# Mutations in a minibinder against a Micrococcales plasmid stabilization protein

The starting design is a 66-residue minibinder with two helices joined by a loop. Both helices lie against a largely helical surface of the target, a plasmid stabilization protein from Micrococcales, and the loop reaches toward its strands.

Target sequence: MTARRVVSTRRADEDIVRALEGYLEAEAREAASDLIQALQDARDLLSMHPSLGSARHAAETGILELRSLALRRFPFILFYTDDADAVRIHRVLHSSRDLPAELTGD

Starting binder sequence: SAEDAVRELLRTLREILEARRESGDDGGSSNVLEIILDLSKYMLPIIKKLAEEEEEEEEEEEEEEQ

Co-folded model of the target and the binder:
């Protein structure tokens, strides 16, 4: 079994920076550090086990290959696809958001 | 100061995002994720230490004013 390359879209990068910014502006510096570690752990997990995430959002969005992975102990969900060239992270969204609306482009 | 370090980190991250937008790389063909995570992992301990030093300094000032 070979580790998969894990990449992110521009939009996923924006999601990550927004989440980090929120914690830092709230002076929640330990949470900000823990978020970065959780993202690194999730990246490593997806690199080895891209099928672990849930497919429960695929039907609601019409995106057949969509999978989700909740970050450990954080209210963020990582949405990704297992593409031919890489595991591609599309969004990192707070679980309180209207996820179907956010995932379908607006 | 810790606030200055936070502003610098966030400014740098936003510059990275803007450079990616200008390049048109929407599909994740580059290692931008790694750059964001590595920079943040490097800077956050520094920010934490600076904030701890500032809190200690504030406590000493309050004691002197009493």
């Amino acid at each position: 079994m070979t580790a998969r390359r894990v990449v992110s879209t521009r939009r996923a990068d924006e999601d990550i920076v927004r989440a980090l910014e929120g914690y830092l502006e709230a002076e929640a510096r330990e949470a900000a550090s823990d978020l970065i570690q959780a993202l690194q752990d999730a990246r490593d997990l997806l690199s080895m086990h891209p099928s672990l995430g849930s497919a429960r959002h695929a039907a609601e969005t019409g995106i057949l290959e969509l999978r989700s992975l909740a970050l450990r102990r954080f209210p963020f969900i990582l949405f990704y696809t297992d593409d031919a060239d890489a595991v591609r992270i599309h969004r990192v969204l707070h679980s309180s958001r209207d996820l179907p609306a956010e995932l379908t482009g607006d | 100061s810790a606030e200055d370090a936070v502003r610098e980190l966030l400014r740098t991250l936003r510059e990275i995002l803007e450079a990616r937008r200008e390049s048109g790389d929407d599909g994740g063909s580059s290692n931008v994720l790694e750059i964001i995570l590595d920079l943040s992992k490097y800077m956050l301990p520094i920010i934490k230490k600076l904030a701890e030093e500032e809190e200690e300094e504030e406590e000493e000032e309050e004691e002197e004013e009493q």

In binder helix 1, Val6, Leu10, Leu13 and Leu17 cover the stretch around target Val17 and Leu24, while Arg14 and Arg20 pair with target Glu21 and Asp13, respectively. The loop's Asp26 pairs with target Arg10. Helix 2 runs from Leu33, beside target Ser8, past Leu37 and Leu44 to Lys48, which pairs with target Glu30.

All structures and outcomes are computational predictions, and none has been measured. Each mutant is made from and compared with the incumbent, the best design so far. Mutations are always in the binder and come in groups, so individual effects can only be inferred.

## Leu9 to Val, Gly27 to Leu, Ser29 to Gln, Lys41 to Leu

This mutant is inferior by the score. Leu41 cannot make the lysine's hydrogen bond to target Gln40, and Val9 loses a faint touch on target Leu24. The loop gains little in exchange: Leu27 keeps the backbone hydrogen bond with target Arg88, and Gln29 only grazes the target.

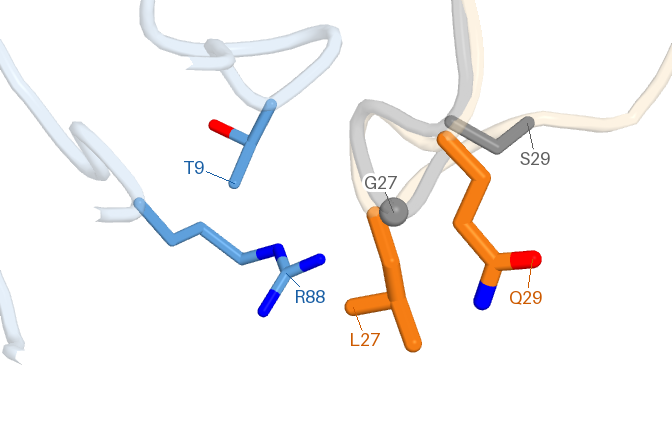
Gly27 to Leu and Ser29 to Gln near target Thr9 and Arg88, with old side chains gray, new ones orange and target residues blue. Only one of the repeated predictions is pictured each time, with dashes for its possible hydrogen bonds; some don't hold up in repeat predictions, and the text doesn't count them.

## Val6 to Gln, Arg14 to His, Arg20 to Ile, Ile36 to Asn

The result is far inferior, and no reliable binding arrangement emerges. Both replaced arginines had formed salt bridges, and Arg20 had also hydrogen-bonded to the backbone of target Ser8 and Thr9. An isoleucine side chain can do neither, which may contribute.

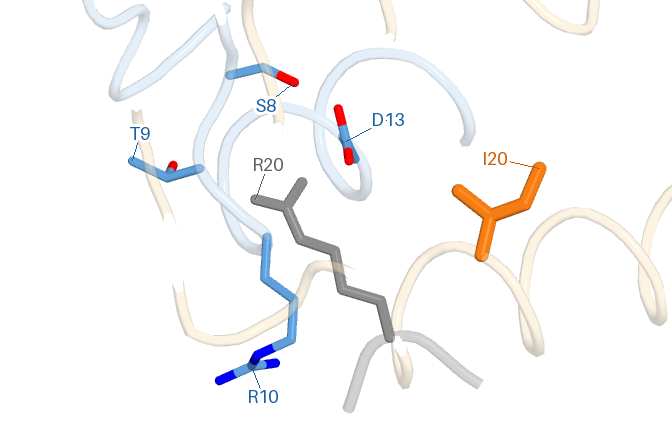
Arg20 to Ile, overlaid on the earlier pose, with target Ser8, Thr9, Arg10 and Asp13.

## Arg20 to Asn, Leu33 to Ile, Glu34 to Asp, Leu44 to Lys

By the score, this mutant is far inferior. Short, neutral Asn20 loses the arginine's polar network. Lys44 hydrogen-bonds to target Gln37 but leaves the nonpolar Leu24 and Ala32 there. These losses seem to outweigh Ile33's added contact with target Val7 and Asp34's retained salt bridge to target Arg43.

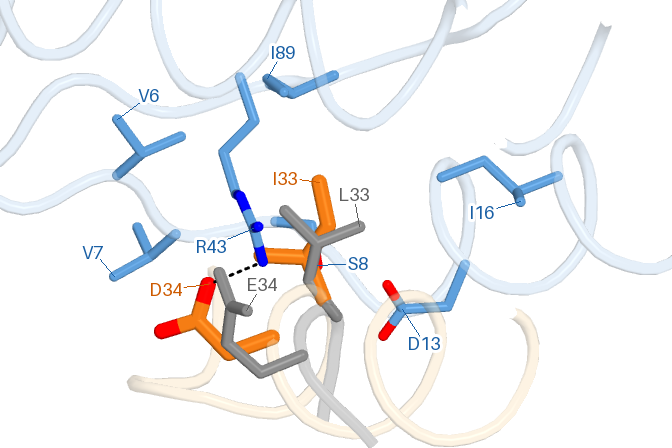
Leu33 to Ile and Glu34 to Asp near target Val7, Ser8 and Arg43.

## Arg21 to Glu, Glu34 to Gln, Ile36 to Lys, Ser40 to Trp

The combination scores as far inferior and cannot be placed on the target with confidence. Tryptophan may be too bulky where the small Ser40 met target Ile36, and Glu21 reverses a charge that had paired with target Glu14.

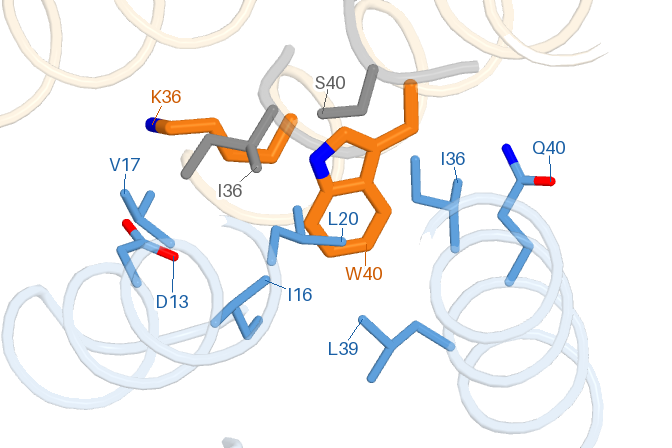
Ser40 to Trp and Ile36 to Lys near target Asp13, Val17, Leu20 and Ile36.

## Gly27 to Asn, Val32 to Ser, Leu33 to Phe, Glu34 to Gln

This mutant is superior by the score and becomes the incumbent, carrying all four mutations forward. Leu33 had rested against only target Ser8, whereas Phe33 also reaches target Ile16, Arg43 and Ile89, suggesting that the ring fills a partly hydrophobic recess. Ser32 turns a glancing contact with target Asp13 into a hydrogen bond. Gln34 trades the salt bridge with target Arg43 for a hydrogen bond to target Gln40, and Asn27 preserves the backbone bond with target Arg88.

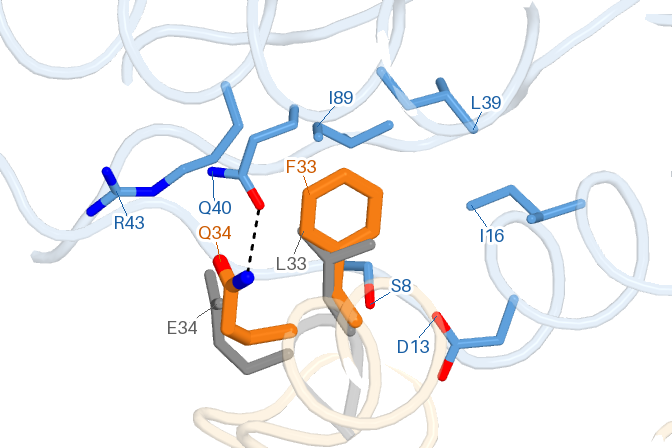
Leu33 to Phe and Glu34 to Gln with target Ser8, Ile16, Gln40, Arg43 and Ile89.

## Leu9 to Ile, Arg14 to Lys, Leu17 to Thr

Against the new incumbent, these mutations are far inferior. Lys14 still pairs with target Glu21, but the smaller Thr17 loses target Val17, as does the unchanged Leu13. Poorer hydrophobic cover is a plausible cause, along with the loss of Ser32's bond to target Asp13.

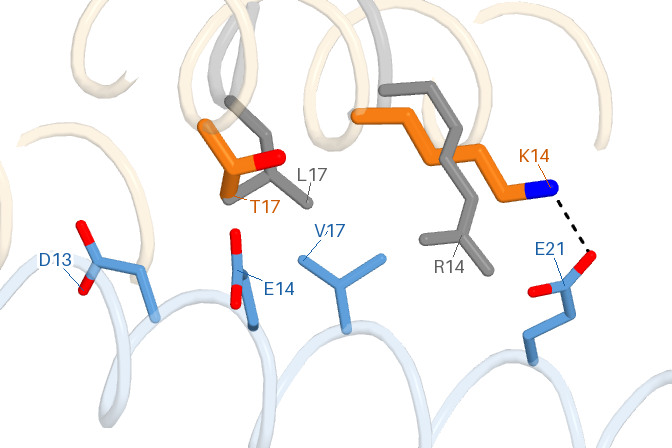
Leu17 to Thr and Arg14 to Lys with target Asp13, Glu14, Val17 and Glu21.

## Leu10 to Met, Arg20 to Phe, Asp26 to Ser, Phe33 to Gln

The score marks this mutant as far inferior, and its placement is uncertain. It removes the charges that paired with target Asp13 and Arg10, and puts a polar amide where a ring met target Ile16 and Ile89.

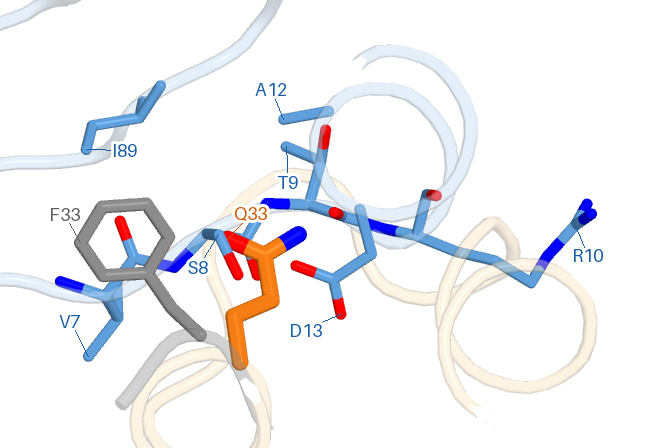
Phe33 to Gln, overlaid on the earlier pose, with target Ser8, Asp13 and Ile89.

## Leu10 to Gln, Gln34 to Glu, Leu44 to Tyr

This design is also far inferior, although Glu34 restores the salt bridge to target Arg43. Tyr44 keeps target Ser33 but loses target Leu24, Ala32 and Ile36, so the large ring appears to fit poorly. Gln10 no longer lies against target Glu21.

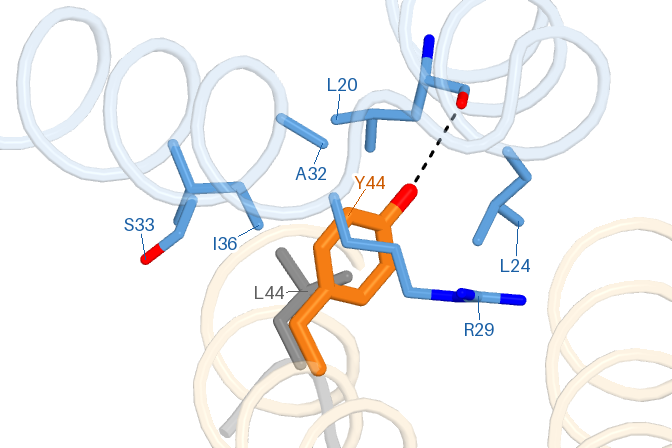
Leu44 to Tyr with target Leu24, Ala32, Ser33 and Ile36.

## Leu10 to Lys, Arg20 to Tyr, Arg21 to Tyr, Leu44 to Asn

The mutant is inferior by the score, and the binder shifts. Tyr20 makes no lasting contact, but Tyr21 takes over hydrogen bonds to the target's Ser8 and Thr9 backbone and bonds to its Asp13. Lys10 pairs with target Glu25. These gains apparently fail to offset the salt bridges of both arginines and the nonpolar contacts of Leu44.

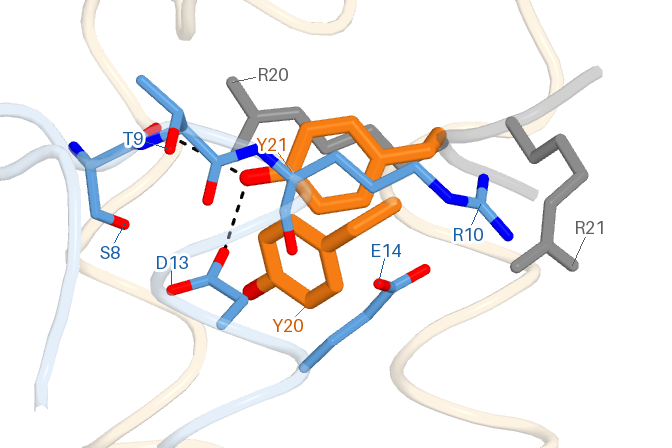
Arg21 to Tyr and Arg20 to Tyr with target Ser8, Thr9, Arg10 and Asp13.

## Asn27 to Gln, Ser30 to Ile, Asp38 to Thr, Leu44 to Val

Here the score is inferior to the incumbent's. Val44 still touches target Ser33 and Ile36 but seems too short for target Leu24 and Ala32. Gln27 keeps the backbone bond, while positions 30 and 38 lose only marginal contacts.

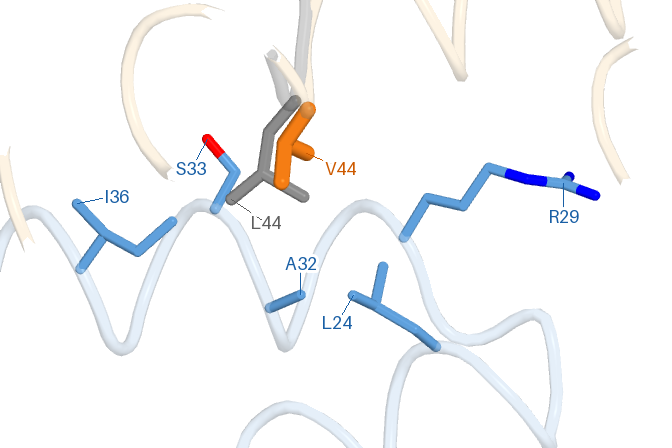
Leu44 to Val with target Leu24, Ala32, Ser33 and Ile36.

## Arg20 to Met, Asp26 to Leu, Phe33 to Val, Ala51 to Pro

A far inferior score comes with no dependable model of the complex. Met20 and Leu26 cannot form salt bridges, Val33 offers much less surface than phenylalanine, and proline may distort helix 2 beside target Arg29.

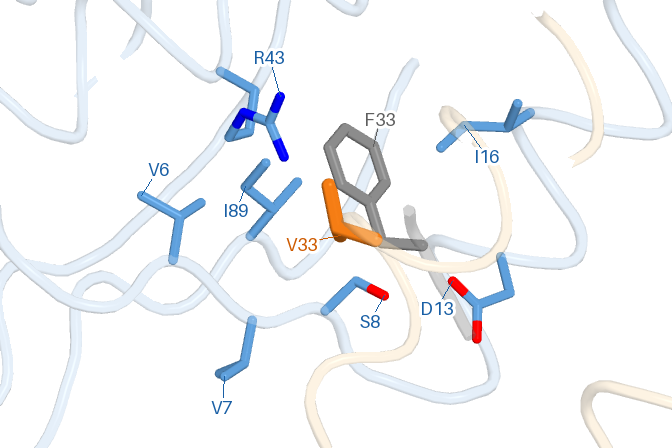
Phe33 to Val near target Ser8, Ile16, Arg43 and Ile89.

## Arg14 to Met, Asp26 to Trp, Ser29 to Asp, Phe33 to Met

This mutant is far inferior and sits differently. Met33 still reaches target Ile16 and Ile89, and Asp29 gains a salt bridge to target Arg88. However, Trp26 loses hold of target Arg10 and Met14 cannot pair with target Glu21, which may let the binder slide.

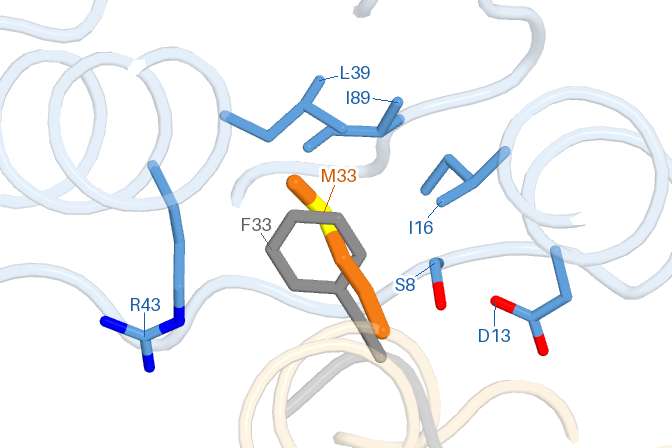
Phe33 to Met with target Ser8, Ile16, Leu39 and Ile89.

## Arg21 to His, Asp26 to Thr, Ser32 to Ala, Gln34 to Arg

By the score, the set is inferior. His21 relieves a like-charge approach to target Arg10 but gives up the salt bridge to target Glu14. Thr26 keeps the backbone bond to target Arg10 without the charge pairing, and Ala32 and Arg34 lose their predecessors' hydrogen bonds. Together these polar losses could explain the decline.

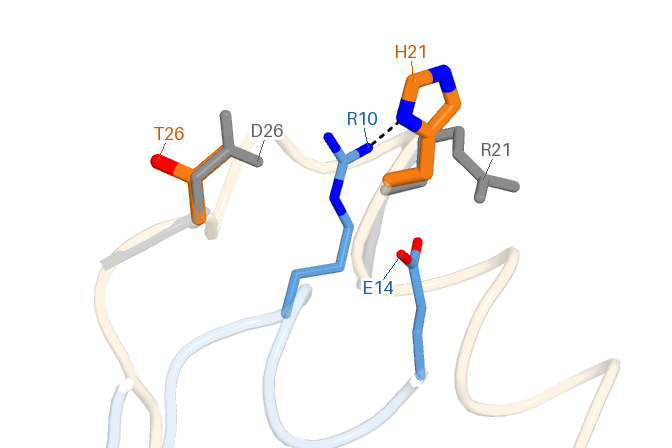
Arg21 to His and Asp26 to Thr with target Arg10 and Glu14.

## Leu13 to Phe, Phe33 to Gly, Leu44 to Gly

The outcome is far inferior, and the binder moves. Phe13 maintains contact with target Val17, but the glycines offer only backbone hydrogen bonds, to target Ser8 and Ser33. These probably cannot replace two large hydrophobic side chains.

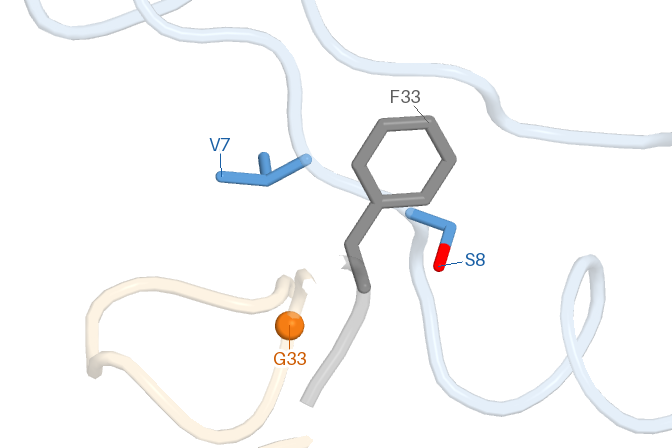
Phe33 to Gly with target Val7 and Ser8, the old binder overlaid on the new pose.

## Lys48 to Ile, Glu52 to Arg, Glu53 to Arg

The score finds this mutant superior, and it becomes the incumbent with all three mutations. Ile48 lies against target Arg29 and Glu30, while Arg52, a helical turn along, takes over the salt bridge to target Glu30. The binder thus appears to gain packing without sacrificing the charge pair. Arg53 has no persistent contact, so its contribution is unclear.

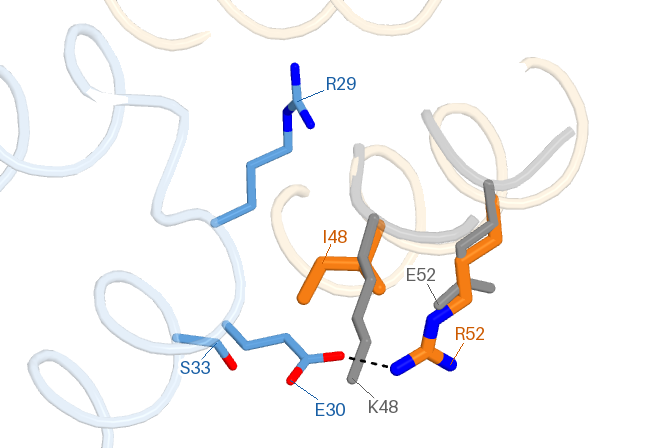
Lys48 to Ile and Glu52 to Arg with target Arg29, Glu30 and Ser33.

## Leu17 to Gln, Asn27 to Phe, Phe33 to Ile, Ala51 to Pro

Relative to the updated incumbent, this mutant is inferior. Ile33 retains target Ser8 and Ile16 but misses target Arg43 and Ile89, consistent with an underfilled recess. Gln17 loses target Asp13, and Pro51 loses target Arg29.

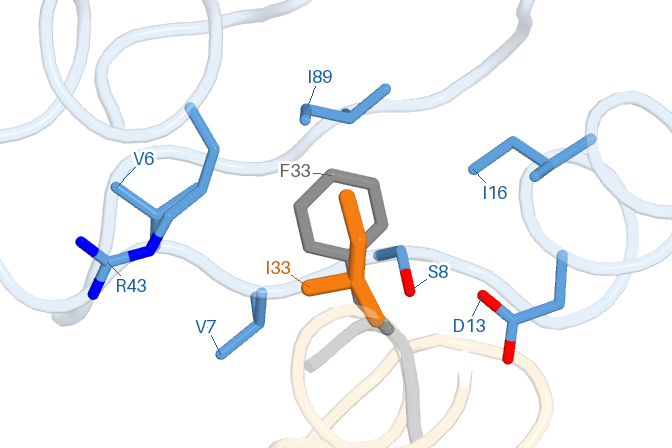
Phe33 to Ile with target Ser8, Ile16, Arg43 and Ile89.

## Arg20 to Asn, Ser29 to Lys, Ile47 to Val, Ile48 to Leu

These mutations give an inferior score. Val47 and Leu48 preserve their predecessors' contacts, which directs suspicion elsewhere. Asn20 only brushes target Asp13, forfeiting the salt bridge and hydrogen bonds, and Lys29 loses a backbone bond with target Arg5.

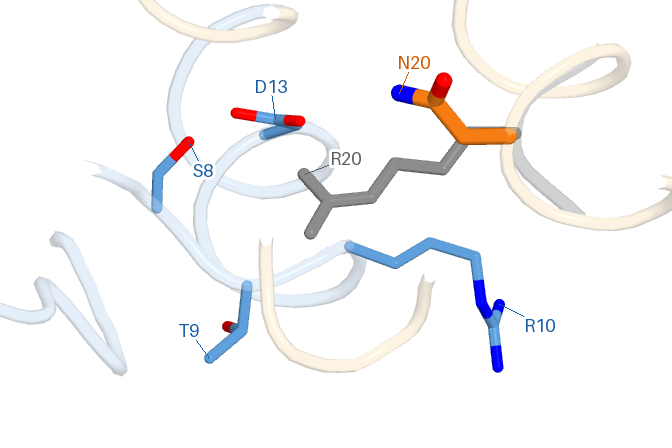
Arg20 to Asn with target Ser8, Thr9, Arg10 and Asp13.

## Asn27 to Arg, Gln34 to Asn, Ile36 to His, Arg52 to His

This variant proves inferior by the score. Arg27 gains a salt bridge to target Asp83 but brings its charge close to target Arg88. His52 leaves target Glu30 without its partner, another possible cost. Asn34 bonds to target Arg43 instead of Gln40, and His36 stays against target Asp13.

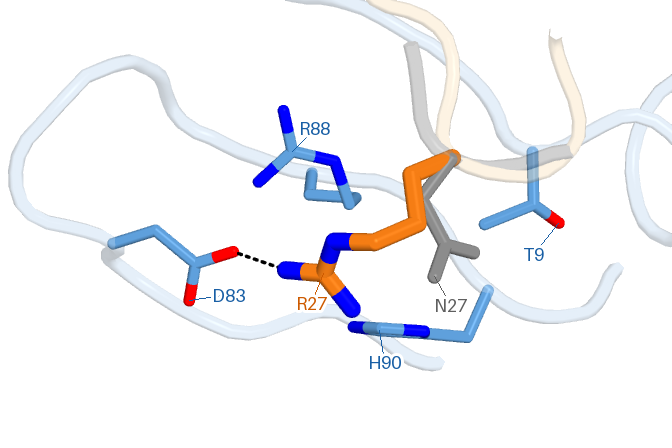
Asn27 to Arg with target Asp83 and Arg88.

## Val6 to Phe, Ser30 to Leu, Leu37 to Tyr, Leu44 to Ile

The mutant is far inferior by the score. Phe6 adds contact with target Glu25, but Leu10 loses target Leu24. Tyr37 loses target Leu39, and Phe33 loses target Ile89, while Ile44 keeps the leucine's contacts. The new rings may disturb their neighbors, though the contacts do not fully explain so large a drop.

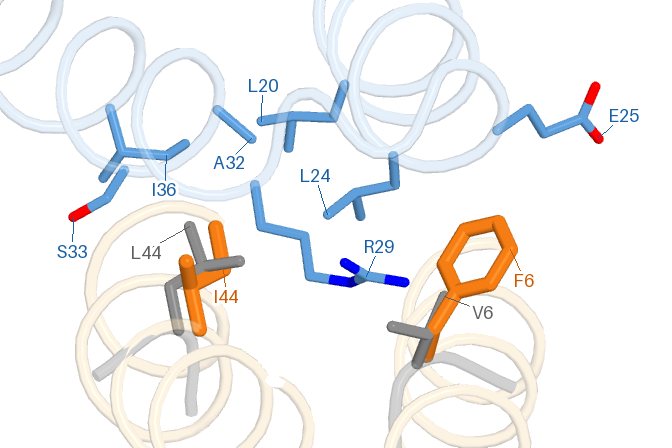
Leu44 to Ile and Val6 to Phe with target Leu24, Glu25, Ala32 and Ser33.

## The resulting design and what the predictions favor

The best design overall combines Gly27 to Asn, Val32 to Ser, Leu33 to Phe, Glu34 to Gln, Lys48 to Ile, Glu52 to Arg and Glu53 to Arg. It is superior to the start by the score, and its interface is predicted with confidence.

Final binder sequence: SAEDAVRELLRTLREILEARRESGDDNGSSNSFQIILDLSKYMLPIIIKLARREEEEEEEEEEEEQ

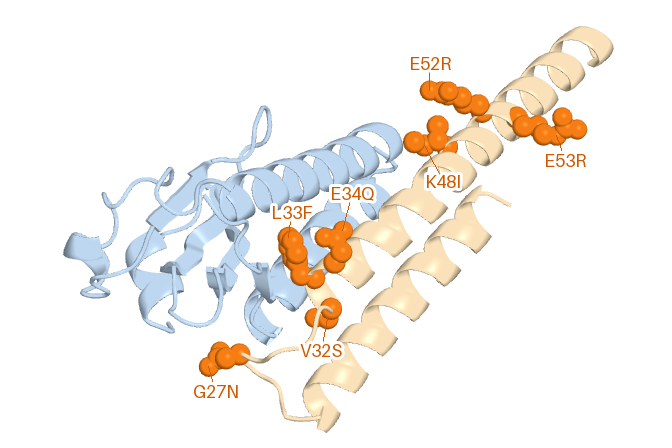
The whole final complex, with the target pale blue, the binder pale orange and side chains that differ from the start as orange spheres.

The predictions favor aliphatic side chains along both binder helices: Val6, Leu10, Leu13 and Leu17 over target Val17 and Leu24, Leu37 against target Ile36 and Leu39, and Leu44 against target Ala32 and Ser33. Position 33 appears best served by phenylalanine, which reaches target Ile16, Arg43 and Ile89 together.

Around this core, they favor matched polar groups. Arg20 pairs with target Asp13 and hydrogen-bonds to the nearby backbone, Ser32 bonds to the same aspartate, Arg14 pairs with target Glu21, and Asp26 with target Arg10. Further along helix 2, the preferred arrangement is a hydrophobic residue at 48 with arginine at 52, facing target Arg29 and Glu30.

Although no mutation was tested alone, the predictions argue against replacing Arg20 or Asp26, shrinking Phe33, making Leu10, Leu17 or Leu44 polar, placing bulky rings at 37, 40 or 44, and introducing proline at 51.